Biochemist: The target is a DUF3173 domain-containing protein from Bacillota: MSVTICKDDLIEMGYKKYQAISLIRQAKAIMVHQKGCPYYNNKRLGRVPREVVEEILGVSFELEMSGINE

The starting binder is a nanobody: QLQLVESGGGLVQPGGSLRLSCAASGFTFSDYFMAWVRQPHGKGLEYIAQILGDGGNTYYSDSVKGRFTISRDNAKNTLYLQMNSLKPEDTAMYYCAKSYYESGRLRWYKGQGTQVTVSS

The two are predicted to dock like this:
Amino acid sequence: MSVTICKDDLIEMGYKKYQAISLIRQAKAIMVHQKGCPYYNNKRLGRVPREVVEEILGVSFELEMSGINE
Amino acid sequence: QLQLVESGGGLVQPGGSLRLSCAASGFTFSDYFMAWVRQPHGKGLEYIAQILGDGGNTYYSDSVKGRFTISRDNAKNTLYLQMNSLKPEDTAMYYCAKSYYESGRLRWYKGQGTQVTVSS
Repeated sequence: MSVTICKDDLIEMGYKKYQAISLIRQAKAIMVHQKGCPYYNNKRLGRVPREVVEEILGVSFELEMSGINE
Repeated sequence: QLQLVESGGGLVQPGGSLRLSCAASGFTFSDYFMAWVRQPHGKGLEYIAQILGDGGNTYYSDSVKGRFTISRDNAKNTLYLQMNSLKPEDTAMYYCAKSYYESGRLRWYKGQGTQVTVSS
């Protein structure tokens, strides 16, 4: 299992092109603004950490919501 | 600074519709995926819908899929929830929630909430 993922990987998994582009864009924003990795502030960069995409897709809100209340 | 203000809740009959709004400020709205969560009185928080920062993807819990629609207007820094075919079980406080990471874990900031009451 690759440690990074790109648009084409997501399309092969069954996502539409528009959805795949949106997931990669969101993962980049997370890396830049929340994880302190400005390397991902690059429109030409097509690969992002698989773990971040999986967090977006497989959100277990029950676990995360228990930590929200301020 | 960071602020999420929900509005649009109210009392509605079963089968009715409501549209919730969430005004966001204090952060670059389009960079963050957002969610609606709800809390029925005396119960825990329930995740109901999520939308990515550019609006490209939406996700719904089974309890609302097909009835609720999440959307966002990034020019207005506003998140929406269109709720159709409302049921008494949808009665809850509804919160707009912003994602963030703390110590490598995904967390959520929620607003003050807006009450939705569905009763015959």

How does it sit?

Structural biologist: Counting sequentially along each chain, without antibody numbering, binder Phe33, Leu52, Asp54 and Tyr101 line the target helix running from Tyr18 to Gln34. Binder Tyr47 and Trp108 meet the target nearer its C-terminus. All structures and binding effects here are computed, not measured.

Biochemist: The first round pairs F33I with Y101Q. Phe33 touches target Gln26 and Ile30, and Tyr101 touches target Ile30, Gln34, Lys35 and Glu55. Would the pair tighten or loosen the grip?

Structural biologist: Loosen it greatly, the prediction says. No reliable pose emerges. Losing both rings around target Ile30 may be responsible, but neither substitution can be blamed alone.

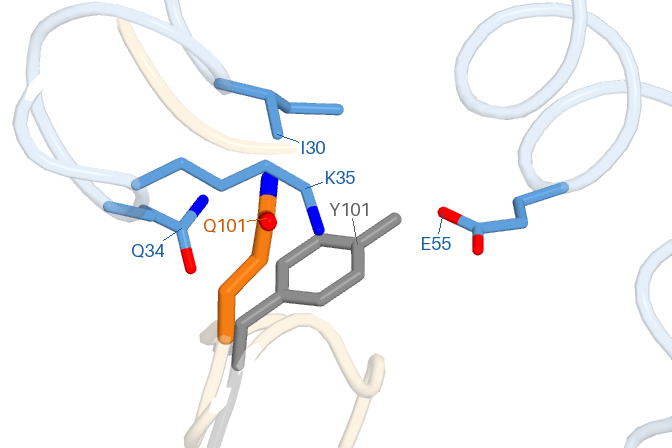
Y101Q overlaid on the earlier pose, with the old side chain gray, the new one orange, and target Ile30, Gln34, Lys35 and Glu55 blue. Dashes in these pictures mark polar contacts in a single prediction; only those that persist from model to model count as bonds in the text.

Biochemist: Binder Trp108 rests against target Met65 and Ile68. Tighter or looser binding after W108M?

Structural biologist: Much looser, as modelled, and the binder's placement becomes uncertain. Methionine is hydrophobic too, but its thin, flexible chain probably cannot replace a broad ring.

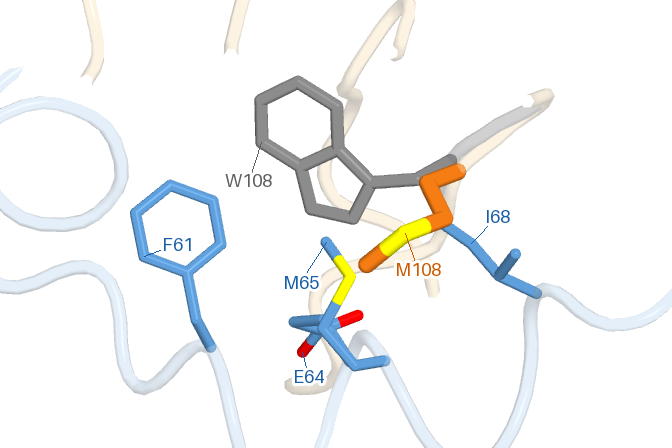
W108M overlaid on the earlier pose, with target Phe61, Glu64, Met65 and Ile68.

Biochemist: Binder Gln50 hydrogen-bonds to the backbone of target Ile56. Does Q50E reduce affinity?

Structural biologist: Yes, predicted affinity falls sharply, with no dependable pose. Glutamate lacks the amide's hydrogen-bond donor and may bury a charge beside a backbone carbonyl.

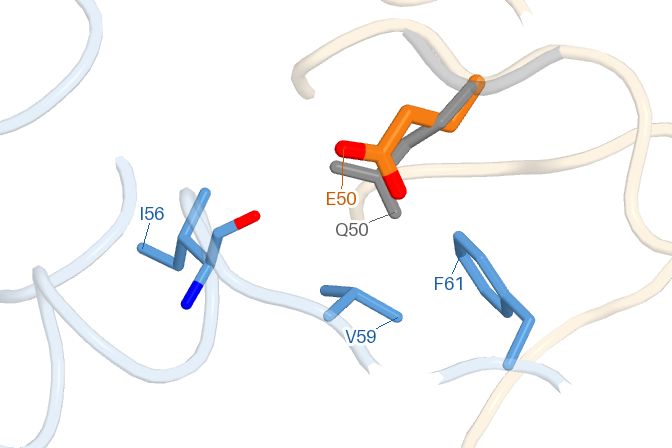
Q50E overlaid on the earlier pose, with target Ile56, Val59 and Phe61.

Biochemist: Binder Tyr101 lies against target Ile30 and Lys35 and hydrogen-bonds to Gln34 and Glu55. Explain what Y101L does.

Structural biologist: It severely impairs computed binding. The new contacts are unclear, but leucine has neither the flat ring nor the hydroxyl, suggesting that hydrophobicity alone is insufficient here.

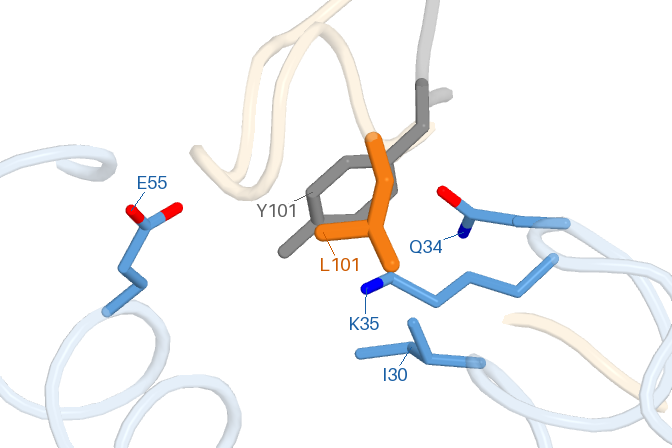
Y101L with target Ile30, Gln34, Lys35 and Glu55.

Biochemist: Binder Gly53 makes a backbone hydrogen bond to target Gln26, and Asn57 bonds to the backbone of target Gln19. Should G53D and N57I go into affinity maturation?

Structural biologist: No; together they are predicted to undermine binding badly, leaving no clear pose. Aspartate might crowd the glycine's space, or isoleucine might fit poorly against the helix.

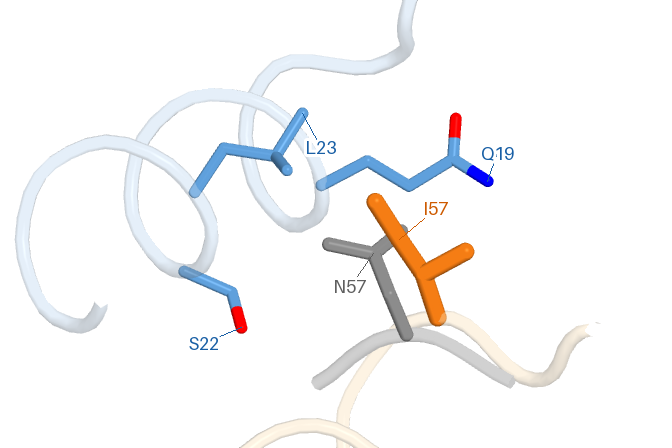
N57I overlaid on the earlier pose, with target Gln19, Ser22 and Leu23.

Biochemist: Binder Leu52 nestles among target Ser22, Leu23, Gln26 and Ile56. Would L52V tighten or loosen the grip?

Structural biologist: It is expected to loosen it. The pose is uncertain, but valine is shorter and probably fails to reach across that surface.

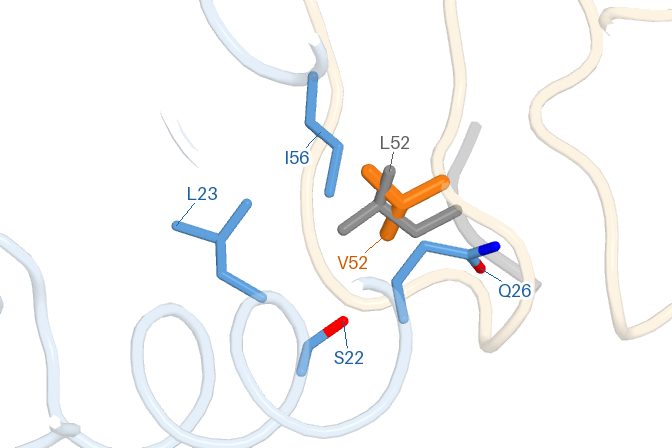
L52V with target Ser22, Leu23, Gln26 and Ile56.

Biochemist: Back to binder Asn57, which touches target Gln19 and bonds to its backbone. Tighter or looser after N57L?

Structural biologist: Far tighter in the prediction, so this replaces the start as the running best. Leucine gives up the hydrogen bond but touches both Gln19 and Leu23 of the target. Covering nonpolar surface seems worth more here than that polar bond.

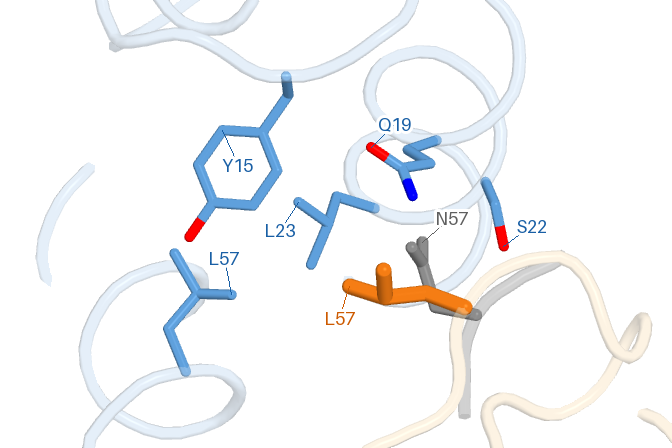
N57L with target Tyr15, Gln19, Ser22, Leu23 and Leu57.

Biochemist: On that background come G56A and Y109W. Gly56 grazes target Tyr18, Gln19 and Ser22, while Tyr109 has no consistent partner. Does the pair reduce affinity?

Structural biologist: Yes, computed affinity drops steeply. Ala56 meets target Tyr18, Trp109 only brushes the target's tail, and binder Tyr59 gains contact with target Leu57. However, binder Phe33 loses its backbone bond to target Gln26, and Asp54 its packing against target Arg25. The added bulk may unsettle the fit along the helix.

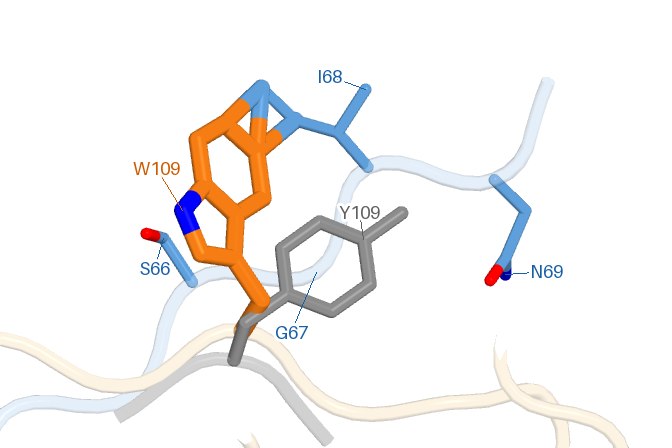
Y109W with target Ser66, Gly67, Ile68 and Asn69.

Biochemist: Binder Leu52 now contacts target Ser22, Leu23 and Gln26. What does L52N do to binding?

Structural biologist: It greatly impairs modelled binding, and no trustworthy pose results. Asparagine is about leucine's size but polar, so, taken with valine, this suggests a need for both reach and hydrophobicity.

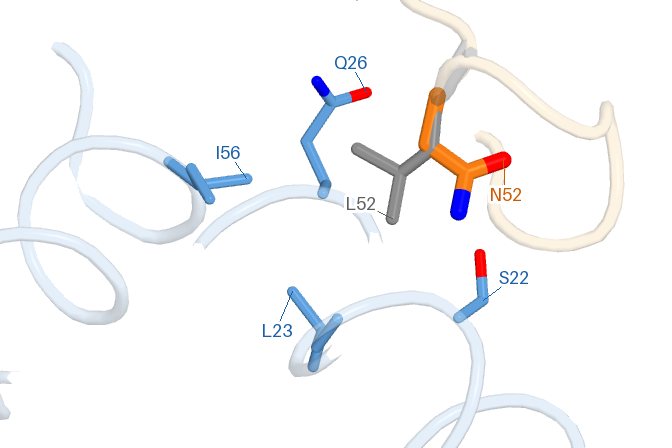
L52N overlaid on the earlier pose, with target Ser22, Leu23, Gln26 and Ile56.

Biochemist: Binder Gln50 still bonds to target Ile56. Trp108 now lies on target Val59 and Leu63 and pairs backbones with Glu64. Should Q50F with W108V be carried forward?

Structural biologist: No; predicted binding suffers heavily, and the binder cannot be placed with confidence. Valine may leave the hydrophobic patch uncovered, though this round cannot separate the substitutions.

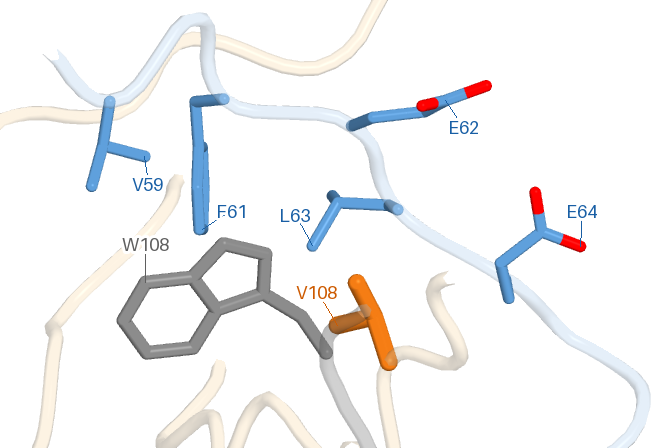
W108V overlaid on the earlier pose, with target Val59, Phe61, Glu62, Leu63 and Glu64.

Biochemist: Would W108N alone, replacing that ring on target Val59 and Leu63, tighten or loosen the grip?

Structural biologist: Loosen it considerably, by the computation, again without a settled pose. A small polar amide is presumably a poor partner for those aliphatic side chains.

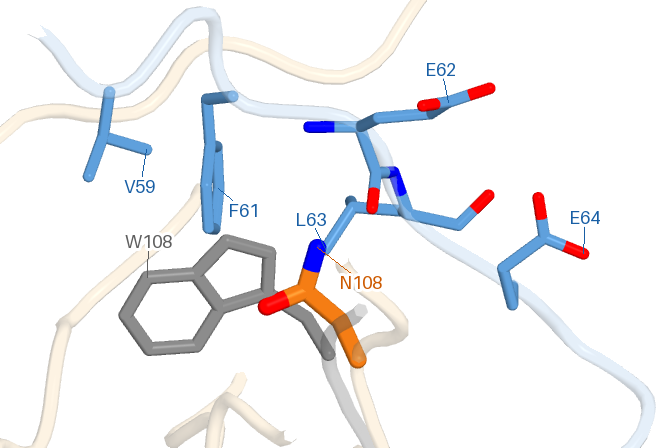
W108N overlaid on the earlier pose, with target Val59, Phe61, Glu62, Leu63 and Glu64.

Biochemist: Binder Asp31 touches and hydrogen-bonds to target His33, while its backbone bonds to target Gln26. Tighter or looser after D31I?

Structural biologist: Tighter, as predicted, so D31I joins N57L in the running best. Ile31 keeps the backbone bond and lies against His33 without bonding to it. Binder Leu57 gains target Tyr15, while Phe33 loses its backbone bond to target Gln26. The histidine ring may be better served by a nonpolar neighbour.

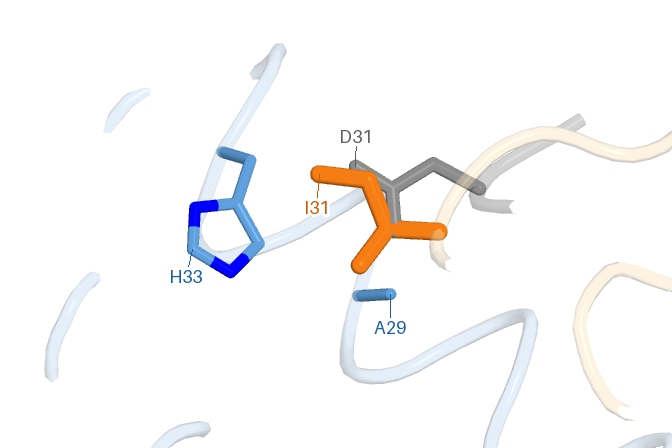
D31I with target Ala29 and His33.

Biochemist: Binder Leu57 touches target Tyr15, Gln19 and Leu23, and binder Tyr59 touches target Ser60 and bonds to its backbone. Does L57F with Y59H reduce affinity?

Structural biologist: No, predicted affinity increases, and both enter the running best. Phe57 keeps those partners, reaches the target's own Leu57 and adds a backbone bond to target Ser22. His59 only skims Ser60. Binder Leu45 and Gln50 also pick up target Gly67 and Val59, respectively. The ring plausibly fills the hydrophobic patch better, but the credit belongs to the pair.

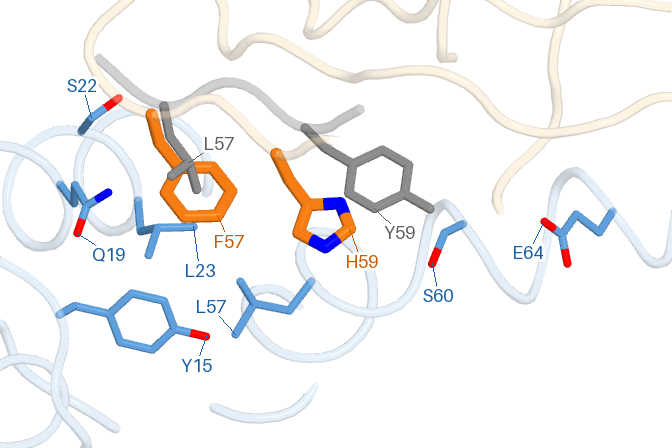
L57F and Y59H with target Tyr15, Gln19, Ser22, Leu23, Leu57, Ser60 and Glu64.

Biochemist: Binder Tyr101 retains its contacts, including the hydrogen bond to target Glu55, and Tyr109 now touches target Glu70. Explain what Y101W with Y109H does.

Structural biologist: It impairs computed binding. Trp101 adds target Val52 but loses the Glu55 bond, and His109 has no lasting contact. Binder Leu106 gains target Glu55 and Ile56, while Phe33, Leu45 and Tyr47 lose target Ile30, Gly67 and Leu63, respectively. The larger ring may shift the binder, although either substitution could be at fault.

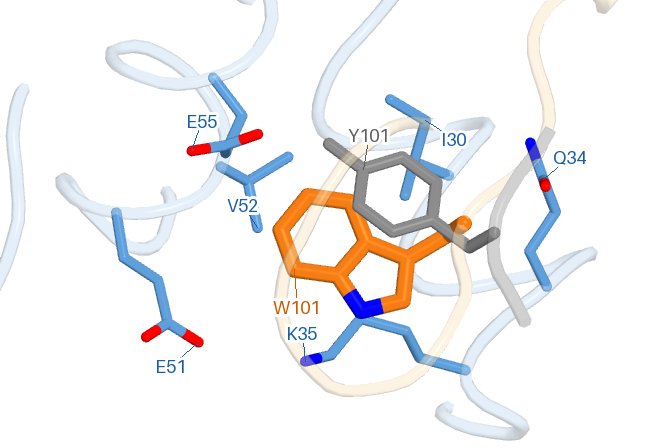
Y101W with target Ile30, Gln34, Lys35, Glu51, Val52 and Glu55.

Biochemist: Binder Phe57 sits among target Tyr15, Gln19, Leu23 and Leu57, with its backbone bond to Ser22. Should F57I go into affinity maturation?

Structural biologist: No; it is expected to undermine binding severely. Isoleucine loses target Leu57 and the Ser22 bond, and binder Leu45 and Tyr47 lose target Gly67 and Val59. Since leucine does well here, shape probably matters: isoleucine branches right beside the backbone.

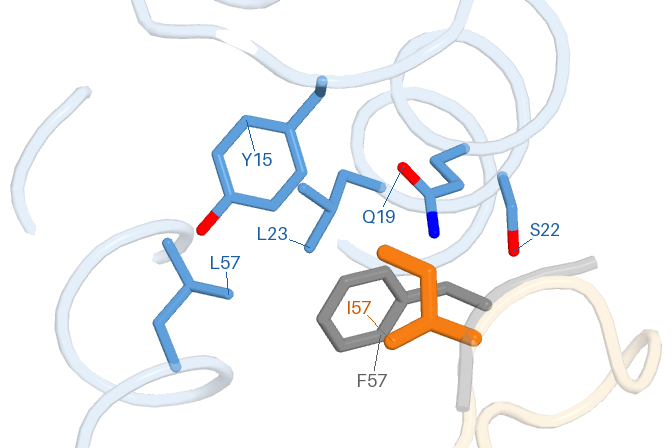
F57I with target Tyr15, Gln19, Ser22, Leu23 and Leu57.

Biochemist: Binder Asp54 hydrogen-bonds to target Ser22 and forms a salt bridge with target Arg25. Would D54S tighten or loosen the grip?

Structural biologist: Loosen it markedly, as modelled. Ser54 hardly reaches Ser22, the salt bridge disappears, and binder Phe57 loses its bond to Ser22 as well. The carboxylate likely anchors this whole loop.

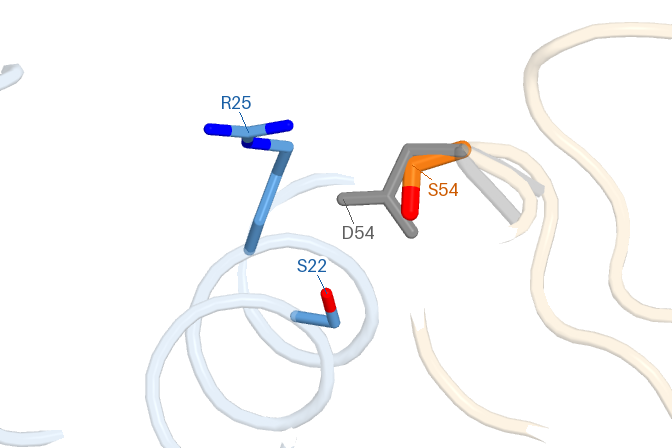
D54S with target Ser22 and Arg25.

Biochemist: Binder Trp108 currently covers target Val59, Leu63 and Ile68. Tighter or looser after W108F?

Structural biologist: Neither, really; predicted binding is about the same, and the running best keeps tryptophan. Phenylalanine loses Ile68 but holds Val59 and Leu63. Set beside methionine and asparagine on earlier backgrounds, this suggests that an aromatic ring is what counts.

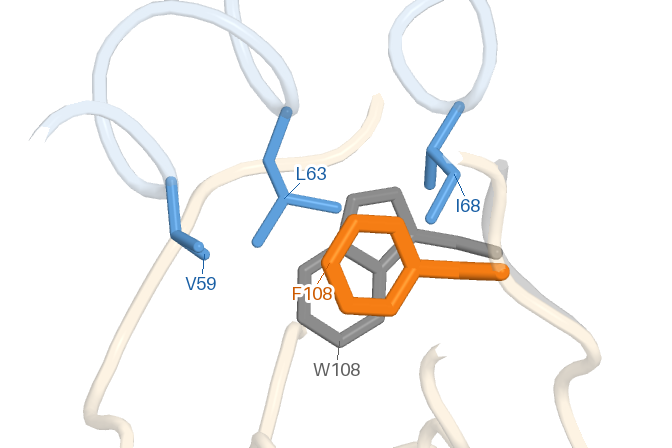
W108F with target Val59, Leu63 and Ile68.

Biochemist: Binder Phe33 touches target Gln26, Ile30, Ile56 and Val59, and Phe57 fills the patch around target Leu23. Does F33V with F57G reduce affinity?

Structural biologist: Yes, computed affinity plunges, and no convincing pose remains. Removing both rings probably strips away much of the hydrophobic contact, in unknown shares.

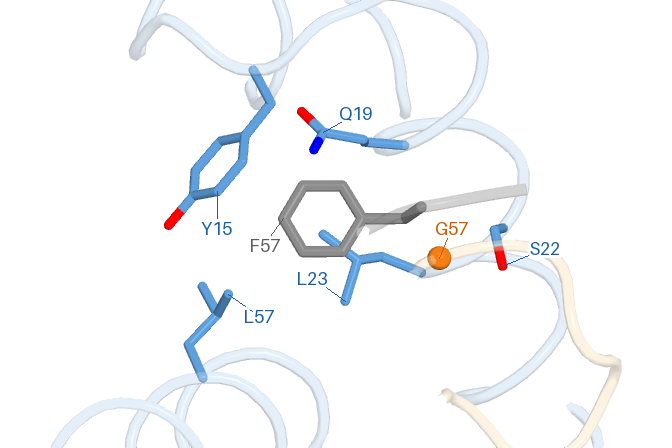
F57G with target Tyr15, Gln19, Ser22, Leu23 and Leu57.

Biochemist: Binder Phe33 has those same partners, while Gln50 bonds to target Ile56 and touches Val59. What does F33L with Q50F do?

Structural biologist: It leaves predicted binding essentially unchanged, so neither is kept. Leu33 holds target Gln26 and Ile56, and Phe50 touches Val59 without the hydrogen bond. Binder Leu45 and Tyr47 each lose a contact, and Tyr101 loses its bond to target Glu55. Binder Arg105 and Leu106 engage that glutamate instead, through a salt bridge and a backbone bond, which may compensate.

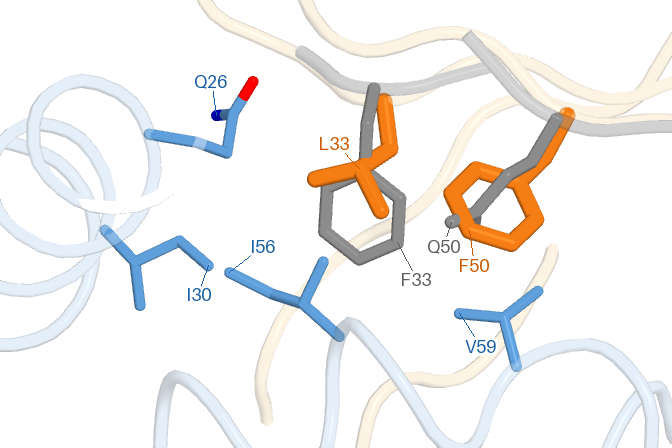
F33L and Q50F with target Gln26, Ile30, Ile56 and Val59.

Biochemist: Which design ranks highest overall?

Structural biologist: The one carrying D31I, N57F and Y59H relative to the start. It is predicted to bind far better, with a confidently modelled interface: QLQLVESGGGLVQPGGSLRLSCAASGFTFSIYFMAWVRQPHGKGLEYIAQILGDGGFTHYSDSVKGRFTISRDNAKNTLYLQMNSLKPEDTAMYYCAKSYYESGRLRWYKGQGTQVTVSS

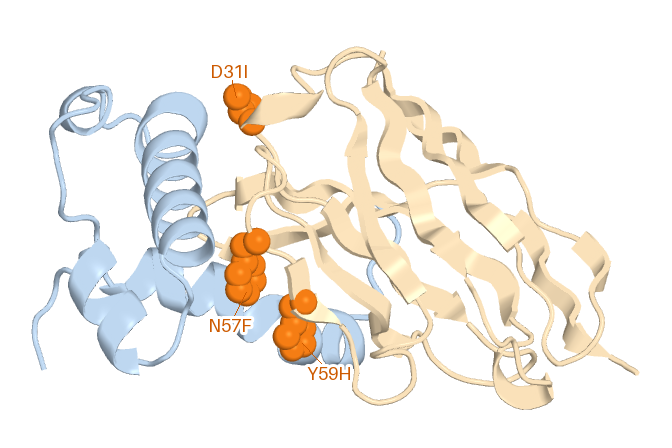
The final complex, with the target pale blue, the binder pale orange and side chains that differ from the start as orange spheres.

Biochemist: So what does this target want from a binder?

Structural biologist: The predictions favor well-shaped hydrophobic contact along its helices, held by a few polar anchors. At binder position 57 they favor leucine, or better still phenylalanine with His59 alongside, facing target Tyr15 and Leu23. They also favor leucine at 52, isoleucine at 31 against target His33, and an aromatic ring at 108 over target Val59 and Leu63. The preferred anchors are Asp54, facing target Ser22 and Arg25, and Tyr101, between target Ile30 and Glu55. Binder Phe33 and Gln50 serve well, though leucine and phenylalanine together do about equally.

The predictions argue against beta-branched residues at binder positions 52 and 57, small polar ones at 52 and 108, a negative charge at 50, and giving up the carboxylate at 54 or the ring at 101 or 108.